Researcher: The starting design is an antibody Fv against a DUF2087 domain-containing protein from Fundicoccus ignavus.

Target: MKRIERYFKEGKLTVFPRKEKNKLDVLQYFVQLIESKGEGPFTEKEINAIISDVYGDYSTIRRALVDYGYLLRDDYGAAYRLNDAMAKTEE

Starting design: VH: EVQLQQSGAELVRPGASVKLSCTASGFTVTDFMIHWVKQRPEQGLEWIGRIFTFFDVLEYDPSFQGKATITADTSSNTAYLELSSLTSEDTAVYYCTRKSFRSYTALDYWGQGTSVTVSS VL: DIQMTQSPASLSASVGETVTITCRASGNIRGVLAWYQQKQGKSPQLLVYNANRLADGVPSRFSGSGSGTQYSLKINSLQPEDFGSYYCQHRYSGSTYTFGGGTKLEVK

Predicted complex (target, then binder):
Amino acid sequence: MKRIERYFKEGKLTVFPRKEKNKLDVLQYFVQLIESKGEGPFTEKEINAIISDVYGDYSTIRRALVDYGYLLRDDYGAAYRLNDAMAKTEE
Amino acid sequence: EVQLQQSGAELVRPGASVKLSCTASGFTVTDFMIHWVKQRPEQGLEWIGRIFTFFDVLEYDPSFQGKATITADTSSNTAYLELSSLTSEDTAVYYCTRKSFRSYTALDYWGQGTSVTVSS
Amino acid sequence: DIQMTQSPASLSASVGETVTITCRASGNIRGVLAWYQQKQGKSPQLLVYNANRLADGVPSRFSGSGSGTQYSLKINSLQPEDFGSYYCQHRYSGSTYTFGGGTKLEVK
């Protein structure tokens, strides 16, 4: 969190970091952004639109959110929601 | 370390406006969601609205639309609540508070509150 | 819209007793609920988030529980510093936060 400004400019993500610690810091901000839109469920199009306002490669962010467990996806990929169990993952 | 310092008590006349401040230390105010909460004397907590300048989020409870205006200023690290057309119903303590990154709802740091008295 | 009904509105208890405060939501809130303590003349302080997780520095005599529409805050072995008001809180789908009406815990 302390180094977040190096990855964002005017609310837009300029680079998705490769180092896991920095990647997780960035993903935490996308979690806050998604949370600000509601509890869900969200369609994939809705999630893509939310992310794309901040970063053009929204599928990379969406997949990272799913892979790290911040975002839950049903078996059909039709609905997404934030993972309530991941609220305590920051140091 | 993390603190929200609010401006001092206000005694105001009906029909006037007042602008309350909430200055953050230990974090950058625009990097977090800042919420405003009202508590009338001997009553519970009412949510007013929130600002998350980082992503241009600004939202109000419908009952505060037209009453409250929330802003933030990065250079002073301060969030503001402006209340317009004051009435006796606006007499309350107003809190600013920060939303935790650990929860979808939890407000983890609170300012000390600003008392606003609207004398009739 | 989700409404939160908190009970009891007031409660008298002695030091050493165990008390339970409840919060009922008008619809399923999936554990998205926080509890706050407000001592007289002070700002609220976070006690519990996500229904059952203690905030940093909160004594283990506090515990939260519940799921769906029914949630509880339990205080084991009350201490003198535990008297005050308690509030539950949930947020609507992305736009509105809702507090329970509060419970005033008074010394008997």

How does it sit?

Modeller: All structures and outcomes here are computed, not measured. Binder residues are marked HC (heavy chain) or LC (light chain) and numbered sequentially along each. HC Phe52, Phe54, Phe55 and Phe101 gather around target Tyr29. HC Arg50, HC Lys99 and LC Arg91 form salt bridges with target Glu35, and HC Tyr104 lies against target Glu35 and Leu82 through Asp84.

Researcher: Would binding strengthen with serine in place of HC Tyr104, glutamine in place of LC Arg53 and asparagine in place of LC Ser93?

Modeller: Yes, it is predicted to, making this the running best. HC Ser104 trades the ring's broad packing for a hydrogen bond to target Asp84, whose backbone also gains one from LC Asn50. The mutated LC residues make little contact, but no mutation can be credited separately.

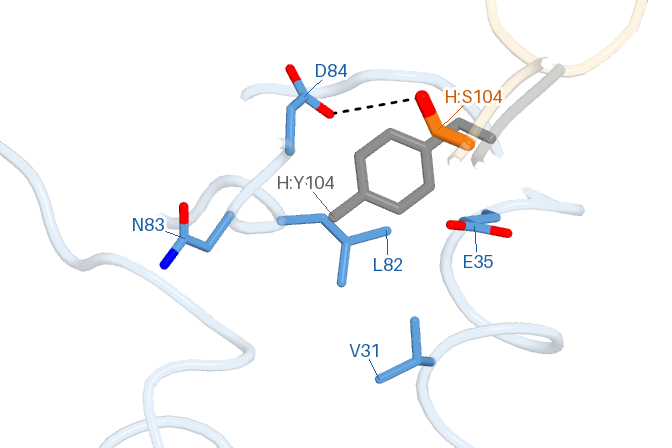
Serine (new, orange) in place of HC Tyr104 (old, gray), with target Glu35, Leu82 and Asp84 (blue). Each close-up shows one of several predicted models, with close polar atoms joined by dashes; the description keeps to bonds found in a majority of the models.

Researcher: Does phenylalanine in place of HC Met33 make it stick better?

Modeller: No, predicted binding is far worse. The methionine rests against target Gln32 and Ser36, while the variant has no reliable pose. A rigid ring may not fit where a flexible chain does.

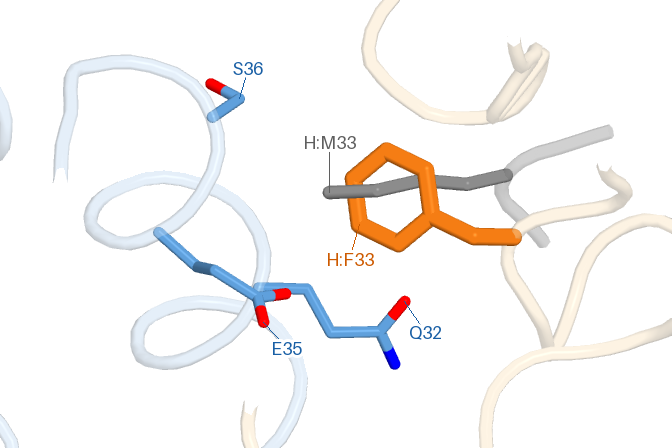
Phenylalanine in place of HC Met33, with target Gln32, Glu35 and Ser36.

Researcher: What is the impact of glycine in place of HC Asp31, tyrosine in place of HC Phe101 and glutamate in place of HC Arg102?

Modeller: Strongly negative, by prediction. HC Asp31 and Phe101 both touch target Tyr29, and HC Arg102 grazes target Glu90. The variant cannot be placed confidently. Disturbed packing or charge repulsion could contribute, but the causes are inseparable.

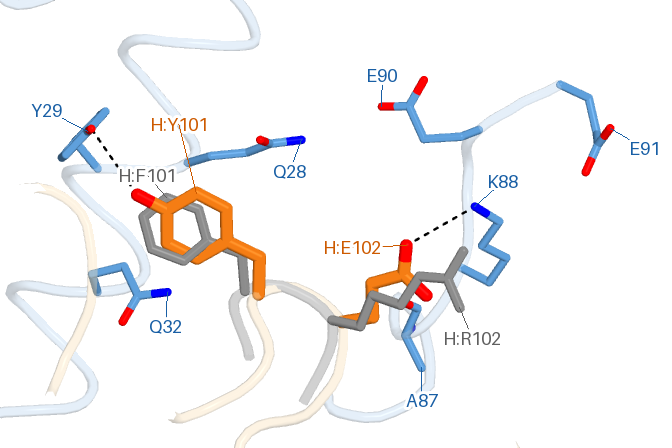
Tyrosine and glutamate in place of HC Phe101 and Arg102, with target Tyr29, Gln32 and Glu90.

Researcher: With histidine in place of LC Arg91, would binding get stronger?

Modeller: No, it is expected to weaken sharply. The arginine hydrogen-bonds to the backbone of target Glu35. Histidine, shorter and mostly neutral, probably cannot substitute, and the pose becomes uncertain.

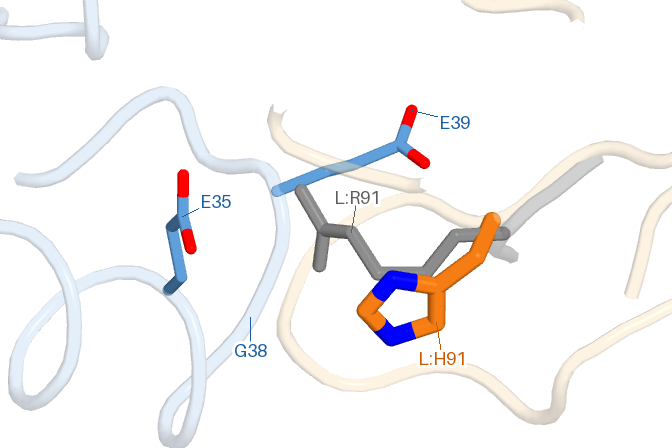
Histidine in place of LC Arg91, overlaid on the earlier pose, with target Glu35, Gly38 and Glu39.

Researcher: Does asparagine in place of HC Thr28 improve binding?

Modeller: No, modelled binding is much worse, with no dependable pose. This CDR-H1 threonine has no stable contact with the target, so contacts do not explain the loss.

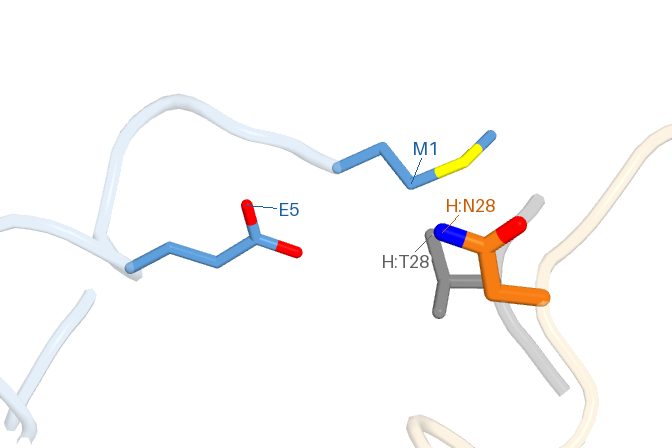
Asparagine in place of HC Thr28, with target Met1 and Glu5.

Researcher: How would you describe the effect of serine in place of LC Asn50?

Modeller: Positive, by prediction, and it joins the running best. Serine keeps the hydrogen bond to the backbone of target Asp84 and adds one to its side chain, suggesting that a small hydroxyl suits this carboxylate. Elsewhere, HC Arg50 replaces HC Lys99 in a salt bridge to target Glu35.

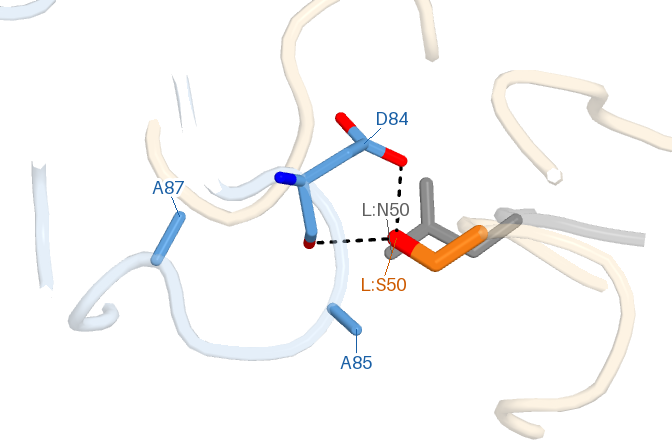
Serine in place of LC Asn50, with target Asp84, Ala85 and Ala87.

Researcher: Would arginine in place of LC Tyr97 strengthen binding?

Modeller: No, computed binding stays about the same, so tyrosine remains. Its hydrogen bond to target Glu35 disappears in the variant, while LC Arg91 gains one to the backbone of target Gly38, perhaps compensating.

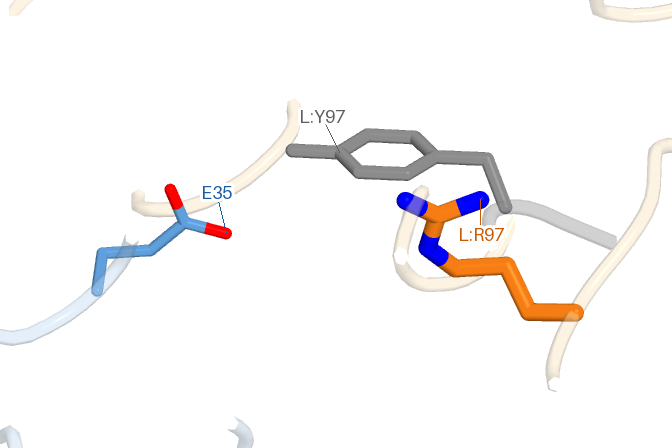
Arginine in place of LC Tyr97, with target Glu35.

Researcher: Does the design stick better with isoleucine in place of HC Phe55, leucine in place of HC Phe101 and alanine in place of LC Ser95?

Modeller: No, it is predicted to bind far worse, without a trustworthy pose. HC Phe55 covers target Phe8, Tyr29, Leu33 and Val54, and HC Phe101 meets target Gln28, Tyr29 and Gln32. LC Ser95 has no lasting contact. Lost aromatic packing is plausible, though this design isolates no mutation.

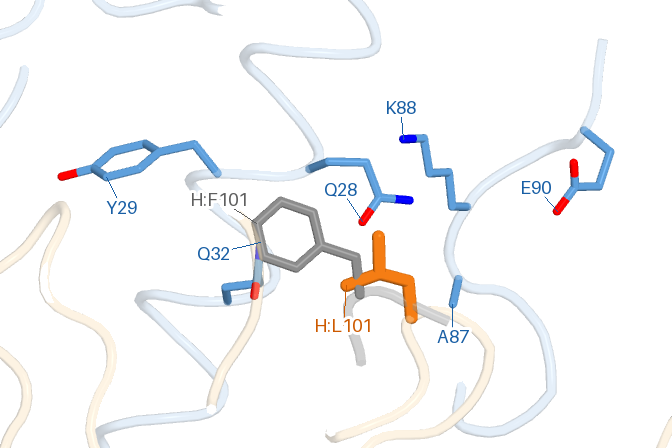
Leucine in place of HC Phe101, with target Gln28, Tyr29 and Gln32.

Researcher: What effect does leucine in place of HC Phe52 have?

Modeller: A large negative one is predicted. This CDR-H2 ring lies against target Tyr29 and Gln32. Leucine leaves the placement unresolved, suggesting that hydrophobicity without a broad, flat face is insufficient.

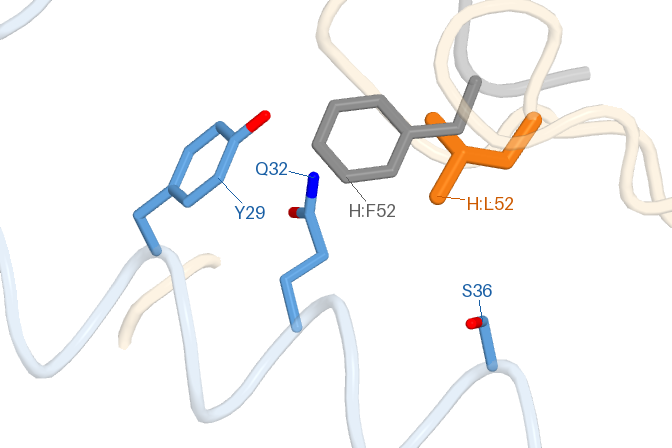
Leucine in place of HC Phe52, with target Tyr29, Gln32 and Ser36.

Researcher: If it carried serine in place of HC Thr105, would binding strengthen?

Modeller: No, modelled binding weakens greatly. Both residues only brush target Asp84, so their contacts do not explain it. Elsewhere, target Glu91 gains a salt bridge with HC Arg98 but also nears the like-charged HC Asp108.

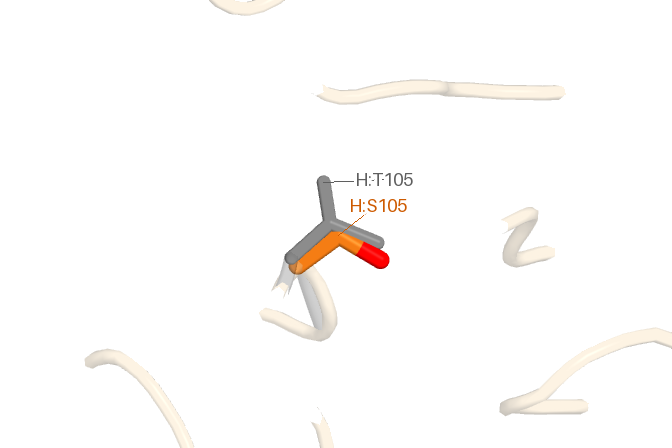
Serine in place of HC Thr105, with no target residue close enough to draw.

Researcher: Does leucine in place of HC Phe101, on its own, help it stick?

Modeller: No, predicted binding is far worse. The CDR-H3 ring spreads over target Gln28, Tyr29 and Gln32, and with leucine the binder finds no convincing position. The smaller side chain probably cannot cover that stretch of helix. This mutation alone could account for the loss in the earlier design that included it.

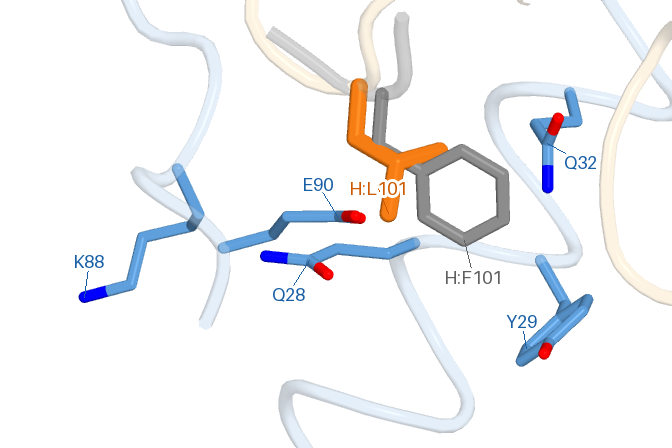
Leucine in place of HC Phe101, with target Gln28, Tyr29 and Gln32.

Researcher: How would you describe the impact of tyrosine in place of HC Arg102?

Modeller: It is predicted to be strongly negative. Arginine touches target Thr89, whereas tyrosine meets target Lys88 and hydrogen-bonds to target Glu90. Positive charge near the target's acidic tail may matter more than these new contacts.

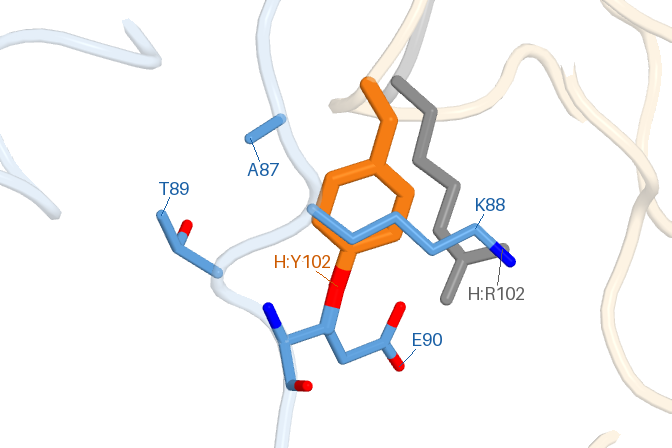
Tyrosine in place of HC Arg102, with target Lys88, Thr89 and Glu90.

Researcher: With asparagine in place of HC Lys99, would binding get stronger?

Modeller: No, it is expected to become much weaker. The lysine hydrogen-bonds to target Gln32 and leans on target Glu35, while the variant's pose is uncertain. Asparagine likely lacks both the reach and the positive charge that suit this spot.

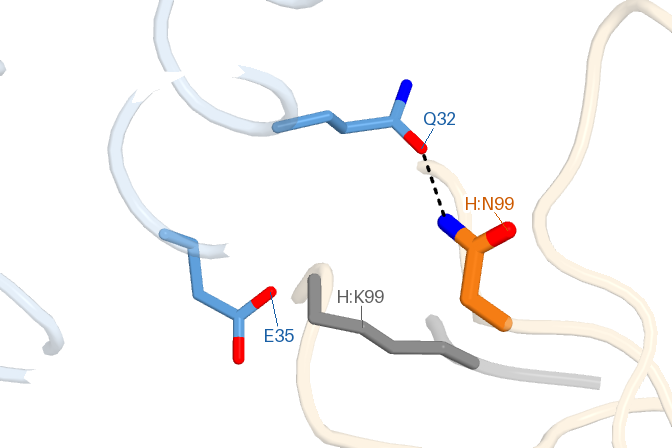
Asparagine in place of HC Lys99, with target Gln32 and Glu35.

Researcher: Does it stick better with tyrosine in place of HC Phe54, asparagine in place of HC Ser103 and phenylalanine in place of LC Arg30?

Modeller: No, computed binding is far worse. In the running best, HC Phe54 sits against target Phe8 and Tyr29, HC Ser103 hydrogen-bonds to target Asp84, and LC Arg30 touches the like-charged target Arg81. The variant cannot be placed reliably. Any relief from that repulsion seems to be outweighed, but no single mutation can be blamed.

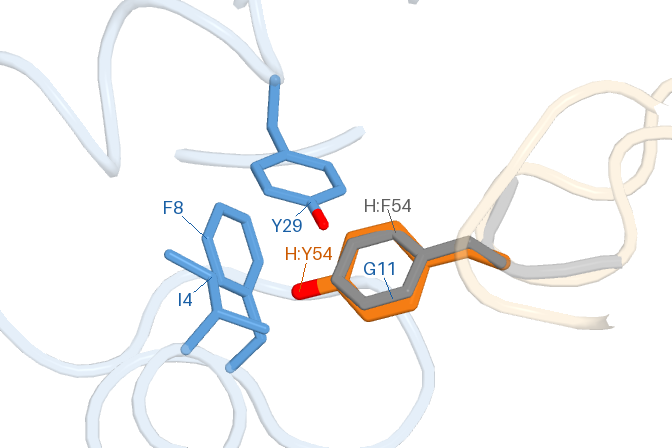
Tyrosine in place of HC Phe54, overlaid on the earlier pose, with target Ile4, Phe8 and Tyr29.

Researcher: What is the impact of leucine in place of HC Ser104?

Modeller: Positive, by prediction, and this becomes the running best. Leucine gives up serine's side-chain hydrogen bond to target Asp84 but keeps the backbone one, and it nestles against target Leu82 and Asp84. It may recover some of the original tyrosine's nonpolar contact with less bulk. Elsewhere, LC Tyr49 now touches target Ala87, and LC Tyr97 loses its hydrogen bond to target Glu35.

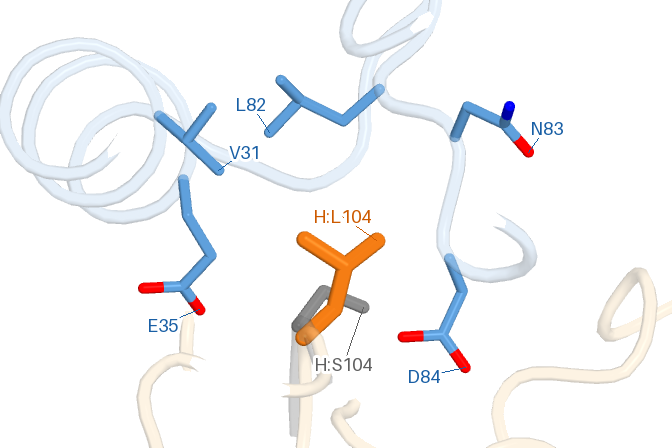
Leucine in place of HC Ser104, with target Val31, Leu82 and Asp84.

Researcher: If it carried tyrosine in place of HC Val57, would binding strengthen?

Modeller: No, modelled binding drops steeply. The compact CDR-H2 valine rests on target Ser36, and with tyrosine no clear pose emerges. There may be too little room for a large ring.

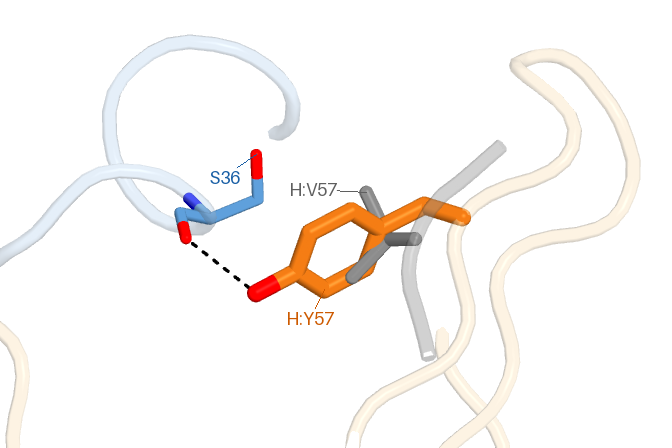
Tyrosine in place of HC Val57, with target Ser36.

Researcher: Does alanine in place of LC Ser95, on its own, improve binding?

Modeller: No, predicted binding stays roughly where it is, so serine remains. Neither residue holds a contact with the target, which fits the neutral result, although LC Tyr49 no longer touches target Ala87.

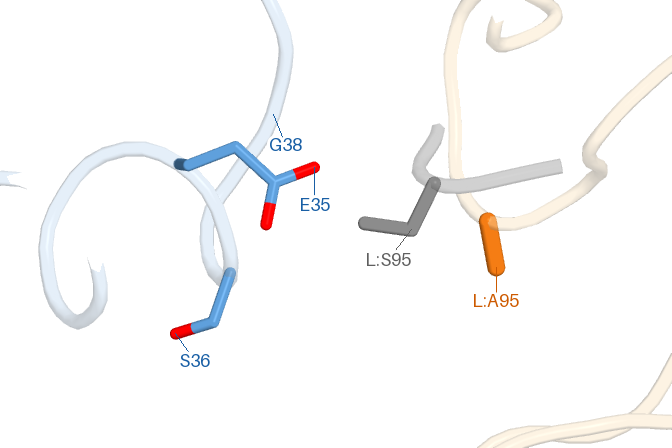
Alanine in place of LC Ser95, with target Glu35, Ser36 and Gly38.

Researcher: Which design is best overall?

Modeller: The one with leucine in place of HC Tyr104, serine in place of LC Asn50, glutamine in place of LC Arg53 and asparagine in place of LC Ser93. It is predicted to bind far better than the start, and its interface is modelled with confidence.

Final design: VH: EVQLQQSGAELVRPGASVKLSCTASGFTVTDFMIHWVKQRPEQGLEWIGRIFTFFDVLEYDPSFQGKATITADTSSNTAYLELSSLTSEDTAVYYCTRKSFRSLTALDYWGQGTSVTVSS VL: DIQMTQSPASLSASVGETVTITCRASGNIRGVLAWYQQKQGKSPQLLVYSANQLADGVPSRFSGSGSGTQYSLKINSLQPEDFGSYYCQHRYNGSTYTFGGGTKLEVK

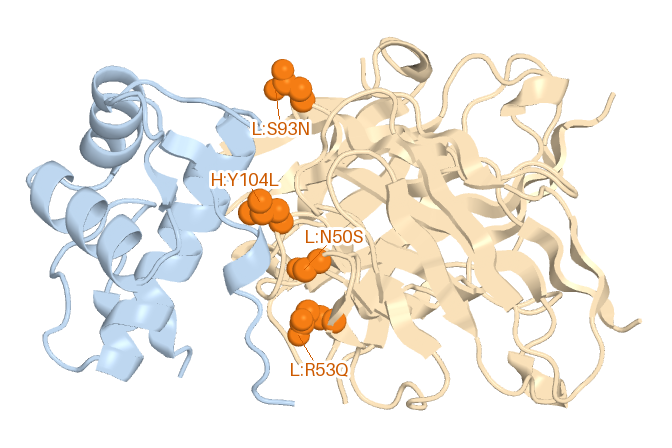
The whole final complex, with the target pale blue, the binder pale orange and the side chains that differ from the start as orange spheres.

Researcher: What does this target want from a binder?

Modeller: The predictions favor aromatic rings around target Tyr29, from HC Phe52, Phe54, Phe55 and Phe101, with the clearest evidence for HC Phe52 and Phe101. They favor long, positive side chains around target Glu35, from HC Arg50, HC Lys99 and LC Arg91, and also at HC Arg102, which ends up in a salt bridge with target Glu91. Near target Leu82 and Asp84, they favor a medium-sized nonpolar residue, HC Leu104, and a small hydroxyl, LC Ser50.

They argue against leucine in place of HC Phe52 or Phe101, rings in place of HC Met33 or Val57, and giving up the charge of HC Lys99, HC Arg102 or LC Arg91. Sparse contact does not make a position safe to change, since even mild mutations of HC Thr28 and Thr105 carry large predicted losses.